# An antibody Fv against a DUF3850 domain-containing protein

The starting design was an antibody Fv that sat across the strands and N-terminal segment of a DUF3850 domain-containing protein from Enterococcus avium.

Target: MIDMQQVPSIHKLKVKSDKFNLIKSGYLKFWITENRDNFNIKDLVCISEFTNGLETGRELQVQISYISRYAQRDNYIVFGFDICGFGD

Starting design: VH: QVQLQESGPGLVKPSETLSLTCTVSGGSISSENYFWGWIRQPPGKGLEWIGSIRYLGFTNYNPSLKSRVTISVDTSKNQFSLKMNSMTAADTAVYYCARLKLIEESPTTYSFDGPFDYWGQGTLVTVSS VL: QSALTQPPSVSGAPGQRVAISCTGSSANIGGGPLVHWYQQLPRTAPKLLIYGNDKRPSGVPDRFSGSQSGTSASLVITGLQPEDEADYFCQSYDVSLDAVVFGTGTKVTVL

Folding the sequences together gives this model.
């Protein structure tokens, strides 16, 4: 399970423009993903926008505030986050 | 080769605010692989981490100093800065800026427990009462 | 908050071996965070000497080595040289404070 007493990490995530816009606007405040990167509370996620297979250069930074495995498939988690930085 | 240089006043009056700037040359402050930090050393004493900032603005501060410290970044000038309020004689120290190299755990994951691999030469700040 | 504990000084004759301890807790060295070491020559900025517990940056002689076990780390200098006379600091990350922590520092004297 998730250990809240470890060194924080930064994770990289690529998302399509529609999800990127929802995150940037504050409408989408969570992400569901396979937990192969060992996500923990206080970790940072650097989110890069891509469209048509290419990165656009836009990026967001979020900090994980909550993690749950409740009702998820094996090896999947839901993490909630707050925006903590933008790159244009 | 990356170089860091501190600038700012060497003398601050008690109760006033210290303002320092670190200028980065030979590399970009906007690199995702680093934090940018401030460390201080009172004369003849050890090192104390003040705080660090990532280029998108996330900050991490020494809890004992957090209430009076602000670190900021200006990517257009390739600089980051320290403000420390309510200075006292105990704050007299050499102030260093330094680059923290994140530790690669995987191609998509980096951890905060990396070293400071480049340091500025330091600037002495004296708080004179 | 606690610094990592180092002996205030150690000494050795040229060619000898010296070891510097860096003692922490389960919240830092013992909890998984990596340990780094810095050499500070008189009136200069610290310079990275060992990173990731035991790795040497390019340009650091192989007579410097690091190790970590339990809640402690160690820096070893073999074949001690006069130019090794300096202050040495360890560094870790403290997960309970969410903070970088440095050791108290050790002055190495070459006799």
């Amino acid at each position: 399970m998730i250990d809240m007493q470890q060194v924080p990490s930064i994770h990289k995530l690529k998302v399509k423009s529609d999800k990127f816009n929802l995150i940037k606007s504050g409408y989408l405040k969570f992400w569901i993903t396979e937990n192969r990167d060992n996500f923990n509370i206080k970790d940072l996620v650097c989110i890069s926008e891509f469209t048509n297979g290419l990165e656009t250069g836009r990026e967001l930074q979020v900090q994980i505030s909550y993690i749950s495995r409740y009702a998820q498939r094996d090896n999947y988690i839901v993490f909630g986050f707050d925006i903590c930085g933008f790159g244009d | 080769q990356v170089q860091l240089q501190e600038s700012g006043p060497g003398l601050v009056k008690p109760s006033e605010t210290l303002s320092l700037t670190c200028t980065v040359s030979g590399g970009s402050i906007s690199s995702e692989n680093y934090f940018w930090g401030w460390i201080r050393q009172p004369p003849g004493k050890g090192l104390e981490w003040i705080g660090s900032i990532r280029y998108l603005g996330f900050t991490n501060y020494n809890p004992s100093l957090k209430s009076r410290v602000t670190i900021s970044v200006d990517t257009s000038k390739n600089q980051f800065s320290l403000k420390m309020n309510s200075m006292t004689a105990a704050d007299t120290a050499v102030y260093y800026c330094a680059r923290l190299k994140l530790i690669e755990e995987s191609p998509t994951t980096y951890s905060f427990d990396g070293p400071f691999d480049y340091w500025g030469q330091g600037t002495l700040v004296t708080v004179s009462s | 908050q606690s610094a990592l504990t180092q002996p205030p000084s150690v000494s050795g004759a040229p060619g000898q071996r010296v070891a510097i301890s860096c003692t922490g807790s389960s919240a830092n060295i013992g909890g998984g965070p990596l340990v780094h070491w810095y050499q500070q020559l008189p009136r200069t900025a610290p310079k990275l000497l060992i990173y990731g517990n035991d790795k040497r940056p390019s340009g650091v002689p192989d007579r410097f080595s690091g190790s970590q076990s339990g809640t402690s780390a160690s820096l070893v200098i073999t074949g001690l040289q006069p130019e090794d006379e300096a202050d040495y600091f360890c560094q870790s990350y403290d997960v309970s404070l969410d903070a970088v922590v440095f050791g108290t520092g050790t002055k190495v004297t070459v006799l």

All structures and binding outcomes described here were predicted by a model, not measured. Antibody residues carry H: (heavy) or L: (light), target residues have no prefix, and numbering is sequential along each chain.

CDR-H3 ran alongside the target, with H:T108, H:Y110 and H:F112 forming backbone hydrogen bonds to K12, I10 and P8, respectively. CDR-H1 reached I10 and K12, CDR-H2 covered the strands bearing L44, E59, Q61 and F86, and the light chain met Q5 through P8. Each variant was built on and compared with the best design so far, called the reference, and its mutations were kept only if it came out ahead.

## The strands and the N-terminal loop

H:Y110L scored level with the reference and was not kept. Leucine preserved the backbone bond to I10 but gave up the tyrosine's contact with K12, suggesting that the ring added little.

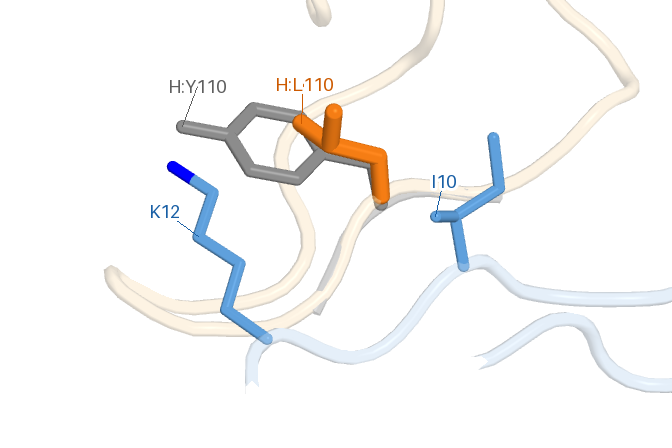
H:Y110L beside target I10 and K12, with the old side chain gray, the new one orange and target residues blue. Only one of the repeated predictions is pictured each time, with dashes for its possible hydrogen bonds; only those that persist from model to model count as bonds in the text.

The combination of H:S30T, H:R54L and L:P33Y scored far below the reference. H:R54 had touched I10 and hydrogen-bonded to Q61, L:P33 had rested on V7, and H:S30 had made no lasting contact. The model could not place the variant reliably, leaving the cause open.

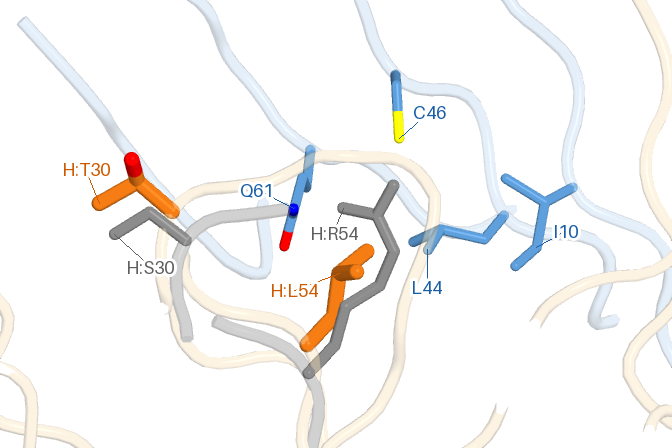
H:R54L and H:S30T, with target I10, L44, C46 and Q61.

Together, H:Y55F, H:L56K and H:L102I were predicted to weaken binding greatly. They removed the hydroxyl from a tyrosine bonded to E59, put a charge where leucine had lain against E59, Q61, G85 and F86, and reshaped a CDR-H3 side chain touching I10. No dependable pose emerged to show which mattered.

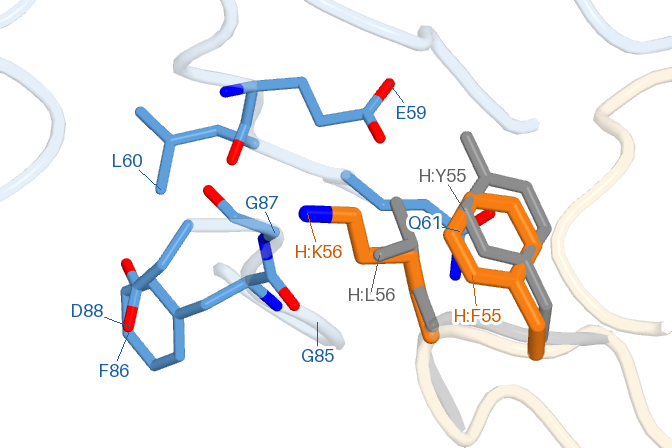
H:L56K and H:Y55F laid onto the reference pose, near target E59, Q61 and F86.

A variant with H:T108I, L:Y93I and L:D98Y came out far behind in the prediction. Its placement was uncertain. Isoleucine has no hydroxyl to reproduce the bond from H:T108 to D37, nor a ring to cover V7 and P8 as L:Y93 had. L:D98, also in CDR-L3, had only grazed P8 and K42.

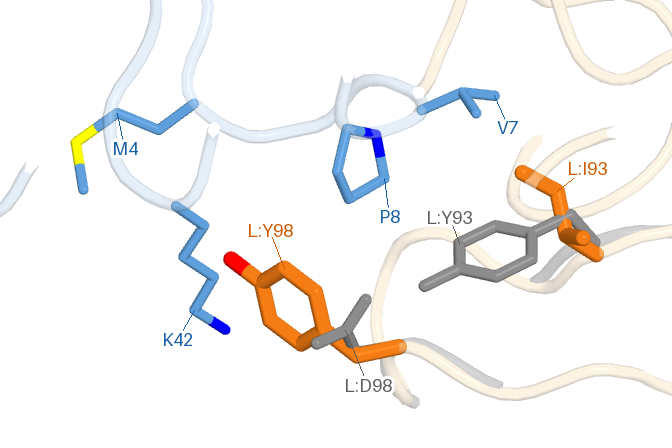
L:D98Y and L:Y93I laid onto the reference pose, near target V7, P8 and K42.

## Around I10 and K12

On its own, H:F35S in CDR-H1 scored far below the reference. Phenylalanine had leaned on I10, whereas serine found no stable partner, and H:F112 lost its contact with S9. The ring may have supported neighboring CDR-H3 as well as touching the target.

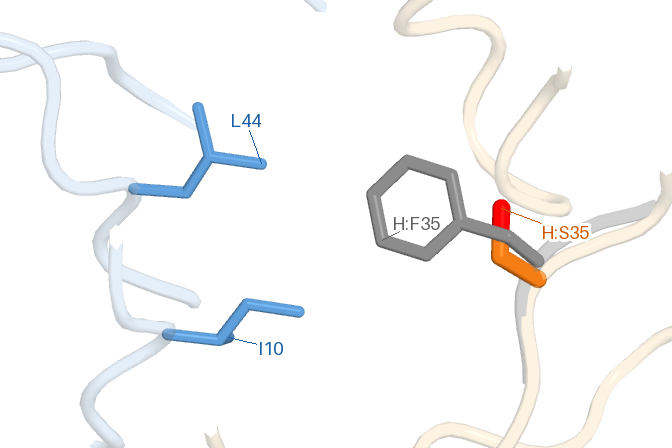
H:F35S with target I10 and L44.

H:S111L in CDR-H3 was predicted to weaken binding. Serine had skimmed V7, P8 and S9, while leucine bonded to the P8 backbone and settled against P8, I10 and L44, much as H:F112 had in the reference. CDR-H2 gained contacts with L44, Q63 and G87, but H:F35 and H:R54 came off I10, and H:Y55 no longer pressed on E59. The added bulk apparently shifted the whole fit.

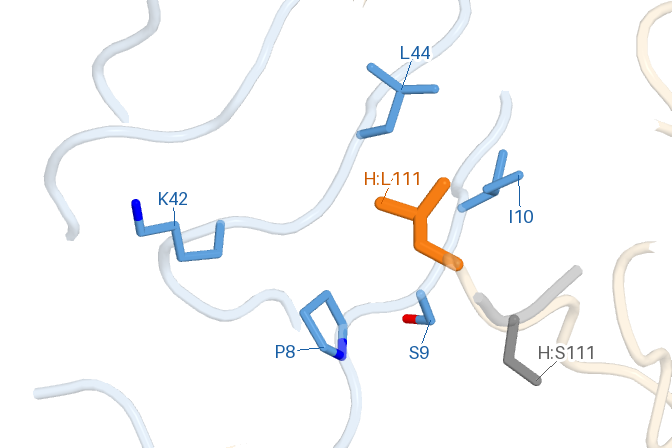
H:S111L near target P8, I10 and L44, with the reference binder laid onto the new pose.

With H:E32S, H:L56M and L:Y93W, the design came out ahead in the prediction and became the reference. The salt bridge from H:E32 to K12 gave way to hydrogen bonds from H:S32 and H:N33. The longer, flexible methionine kept leucine's partners and added L60 and G87, while tryptophan covered V7 and P8 as tyrosine had. H:F35 eased away from I10. Broader packing may have helped, but no mutation could be credited alone.

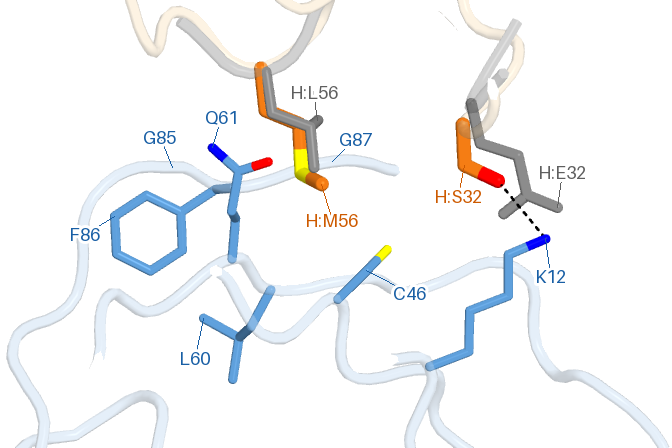
H:L56M and H:E32S, with target K12, L60, Q61, F86 and G87.

Adding H:F35Y, H:F112W and L:S96R put the design far below the new reference. H:Y35 closed in on I10, and H:W112 held P8, I10 and L44 but lost S9. L:R96, like the serine before it, only brushed Q5. H:F58 gained Q63 and C84, while H:N33 lost its bond to K12. These modest shifts did not clearly explain so large a drop.

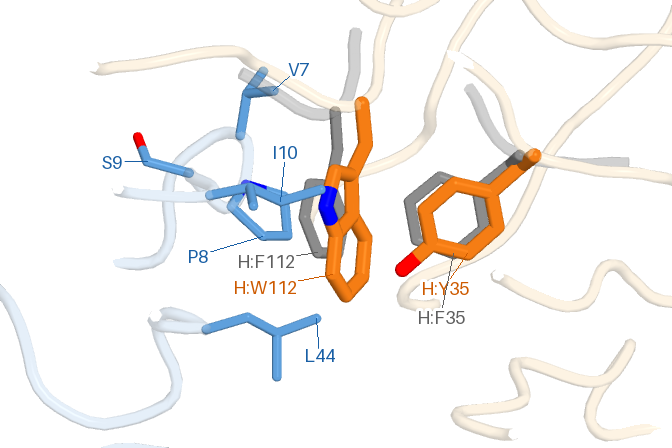
H:F112W and H:F35Y, with target P8, S9, I10 and L44.

## From V7 along the strand to D37

The single mutation L:P33Y in CDR-L1 was predicted to weaken binding sharply. Proline had sat against V7, and with tyrosine the model found no trustworthy pose. The site probably suited a compact, rigid residue, and this mutation might have been enough to explain the earlier triple variant containing it.

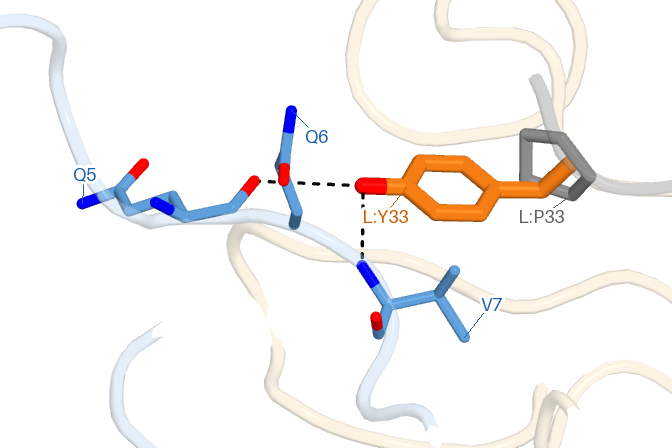
L:P33Y beside target Q5, Q6 and V7.

H:S32E, H:N33Y and H:L102D jointly fell far behind in the prediction. Both CDR-H1 residues had hydrogen-bonded to K12, and H:L102 had touched I10. A carboxylate beside that hydrophobic side chain could have been costly, but the complex was too uncertain to confirm it.

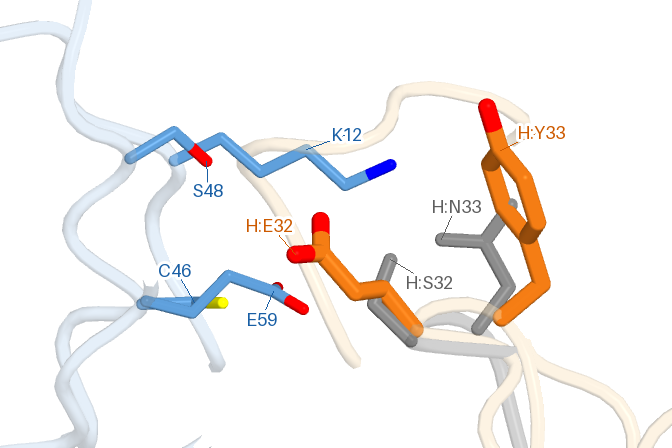
H:S32E and H:N33Y laid onto the reference pose, near target K12, S48 and E59.

H:T109V left predicted binding about unchanged, so threonine stayed. Valine, similar in shape, lost the hydrogen bond to H11 but still lay against that residue and also reached D37. The hydroxyl therefore seemed dispensable.

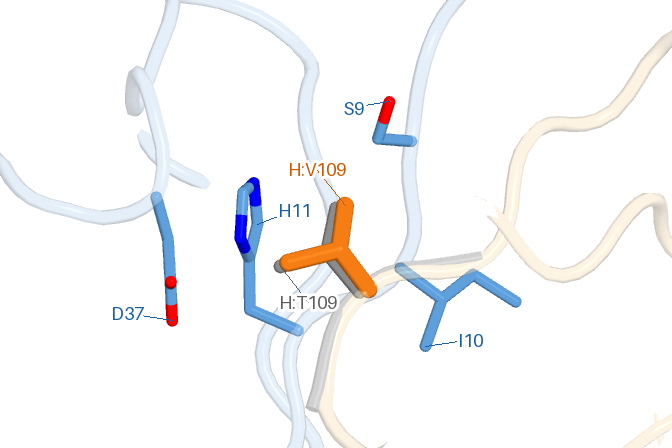
H:T109V beside target H11 and D37.

The variant carrying H:R54P, H:Y110H and L:S96E scored far below the reference. The original residues had met I10, K12 and Q61 and, faintly, Q5, but the new contacts could not be modelled with confidence. Proline may have distorted CDR-H2, although its effect was not isolated.

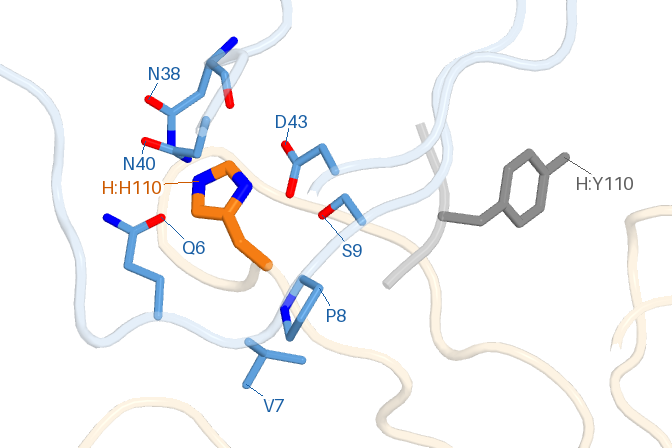
H:Y110H laid onto the reference pose, with target Q6 through S9, N38, N40 and D43.

Changing consecutive CDR-H3 residues with H:T108H, H:T109M and H:Y110I was predicted to weaken binding substantially. The backbone bonds to K12 and I10 survived, and methionine spread over S9, H11 and D37. However, the hydrogen bonds to D37 and H11 disappeared, as did those from CDR-H1 to K12, and H:I110 leaned on I10 instead of K12. Backbone pairing alone was apparently not enough.

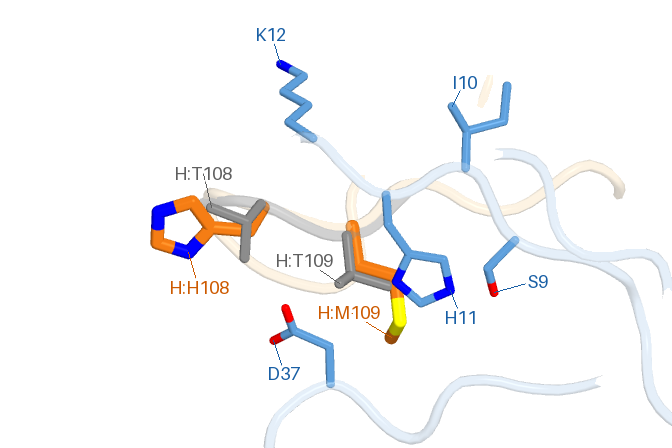
H:T109M and H:T108H, with target S9, H11, K12 and D37.

## CDR-H2 and the L44 and Q61 surface

H:R54L, H:Y55T and H:F58Y together scored above the reference and were carried forward. Leucine only grazed I10, L44 and Q61, threonine made no persistent contact, and tyrosine stayed on L44 as phenylalanine had. The hydrogen bonds to Q61 and E59 were gone, and H:L102 loosened from I10. The contacts did not explain the gain, though smaller side chains at H:54 and H:55 may have eased crowding.

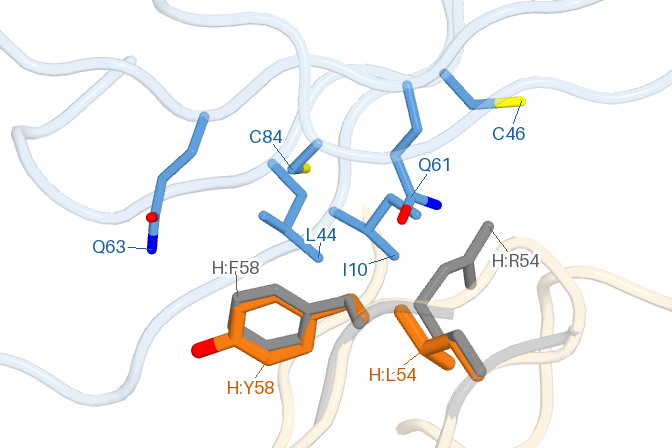
H:F58Y and H:R54L, with target I10, L44, Q61 and C84.

Next, H:M56K with L:V95L and L:S96H came out behind in the prediction. Lysine gave up methionine's contact with L60 but reached G85 and G87, formed a salt bridge with E59 and bonded to the F86 backbone. L:L95 kept valine's contacts with Q5 through V7, and L:H96 lost a glancing one with Q5. The cost of partly burying a charge may have outweighed the new bonds, or the light-chain mutations may have been responsible.

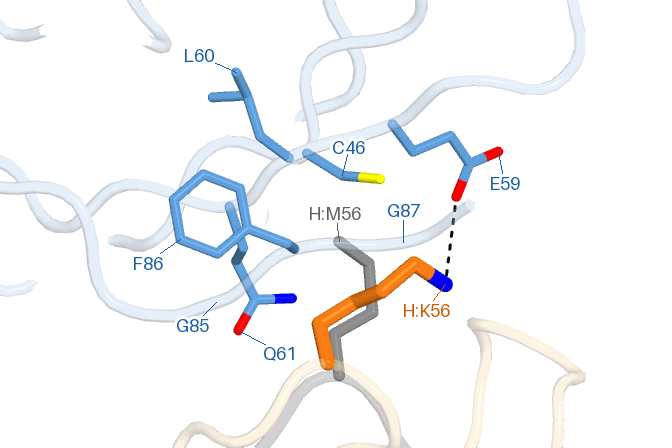
H:M56K among target E59, L60, Q61 and F86.

## CDR-H3 and its neighbors

The prediction placed H:Y58K, H:S106V and H:T108Y, made together, far below the reference. H:Y58 had covered L44, H:S106 had brushed D37, and H:T108 had bonded to D37 and K12. No reliable pose was found. Charge beside L44 and bulk beside D37 were both plausible causes.

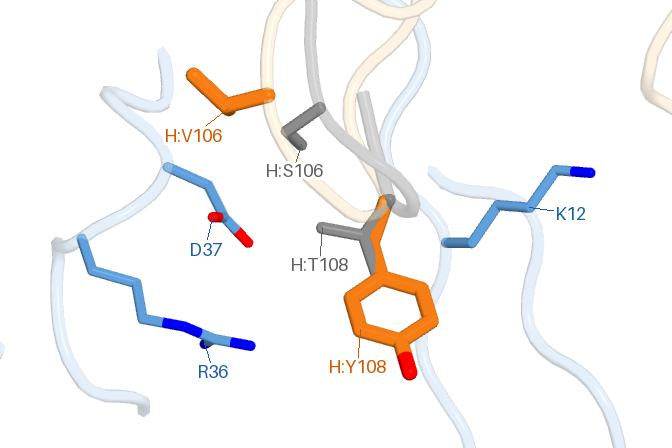
H:T108Y and H:S106V, with target K12, R36 and D37.

H:E105Q was predicted to strengthen binding and joined the reference. Neither glutamate nor glutamine held a steady contact with the target, so the interface offered no direct explanation. Removing a negative charge may have improved longer-range electrostatics or the loop's preferred shape.

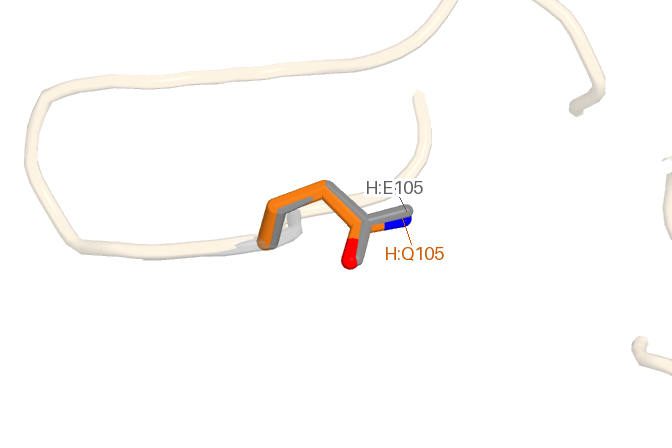
H:E105Q, with no target residue close enough to be drawn.

Combining H:L102Q, H:F112I and L:V95T left the design far behind in the prediction. Isoleucine kept the backbone bond and the contacts with P8 and I10, but lacked phenylalanine's reach to S9 and L44. Glutamine sat more firmly on I10 than leucine had, and threonine retained Q5 through V7. H:M56 lost L60, while gains elsewhere included a salt bridge from L:D98 to K42. The missing ring was a plausible cause, though never tested alone.

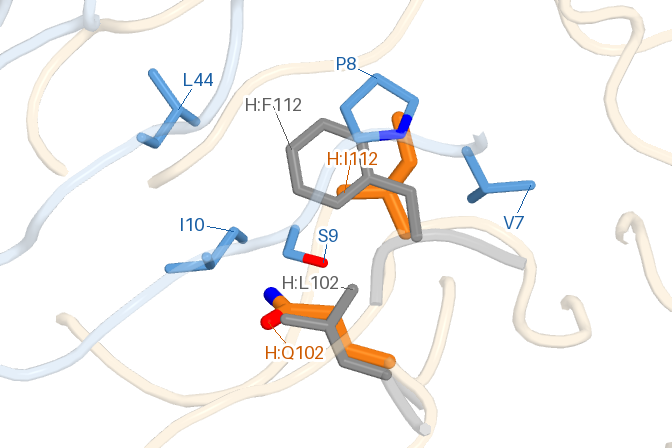
H:F112I and H:L102Q, with target P8, S9, I10 and L44.

## The whole interface

The best design carried H:E32S, H:R54L, H:Y55T, H:L56M, H:F58Y, H:E105Q and L:Y93W. It scored far above the starting design, and its interface was modelled with confidence.

Final design: VH: QVQLQESGPGLVKPSETLSLTCTVSGGSISSSNYFWGWIRQPPGKGLEWIGSILTMGYTNYNPSLKSRVTISVDTSKNQFSLKMNSMTAADTAVYYCARLKLIEQSPTTYSFDGPFDYWGQGTLVTVSS VL: QSALTQPPSVSGAPGQRVAISCTGSSANIGGGPLVHWYQQLPRTAPKLLIYGNDKRPSGVPDRFSGSQSGTSASLVITGLQPEDEADYFCQSWDVSLDAVVFGTGTKVTVL

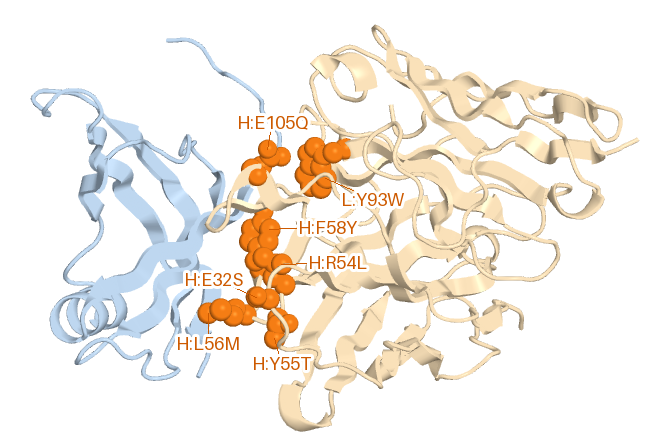
The whole final complex, with the target pale blue, the binder pale orange and side chains that differ from the start as orange spheres.

The predictions favored a binder whose CDR-H3 backbone paired with P8, I10 and K12, with a small hydroxyl-bearing residue at H:108 for D37 and phenylalanine at H:112 reaching L44. Around this core they favored a flexible, uncharged side chain at H:56 over E59 through Q61 and F86, an aromatic at H:58 on L44, and a polar H:33 for K12. On the N-terminal loop, they favored proline at L:33, an aromatic at L:93 and valine at L:95. Many of these preferences came from grouped mutations and remain tentative.

Single mutations gave firmer guidance: the predictions preferred neutral glutamine to glutamate at H:105 and tolerated valine at H:109 or leucine at H:110. They argued against shrinking H:F35 to serine or placing bulky side chains at H:111 and L:33.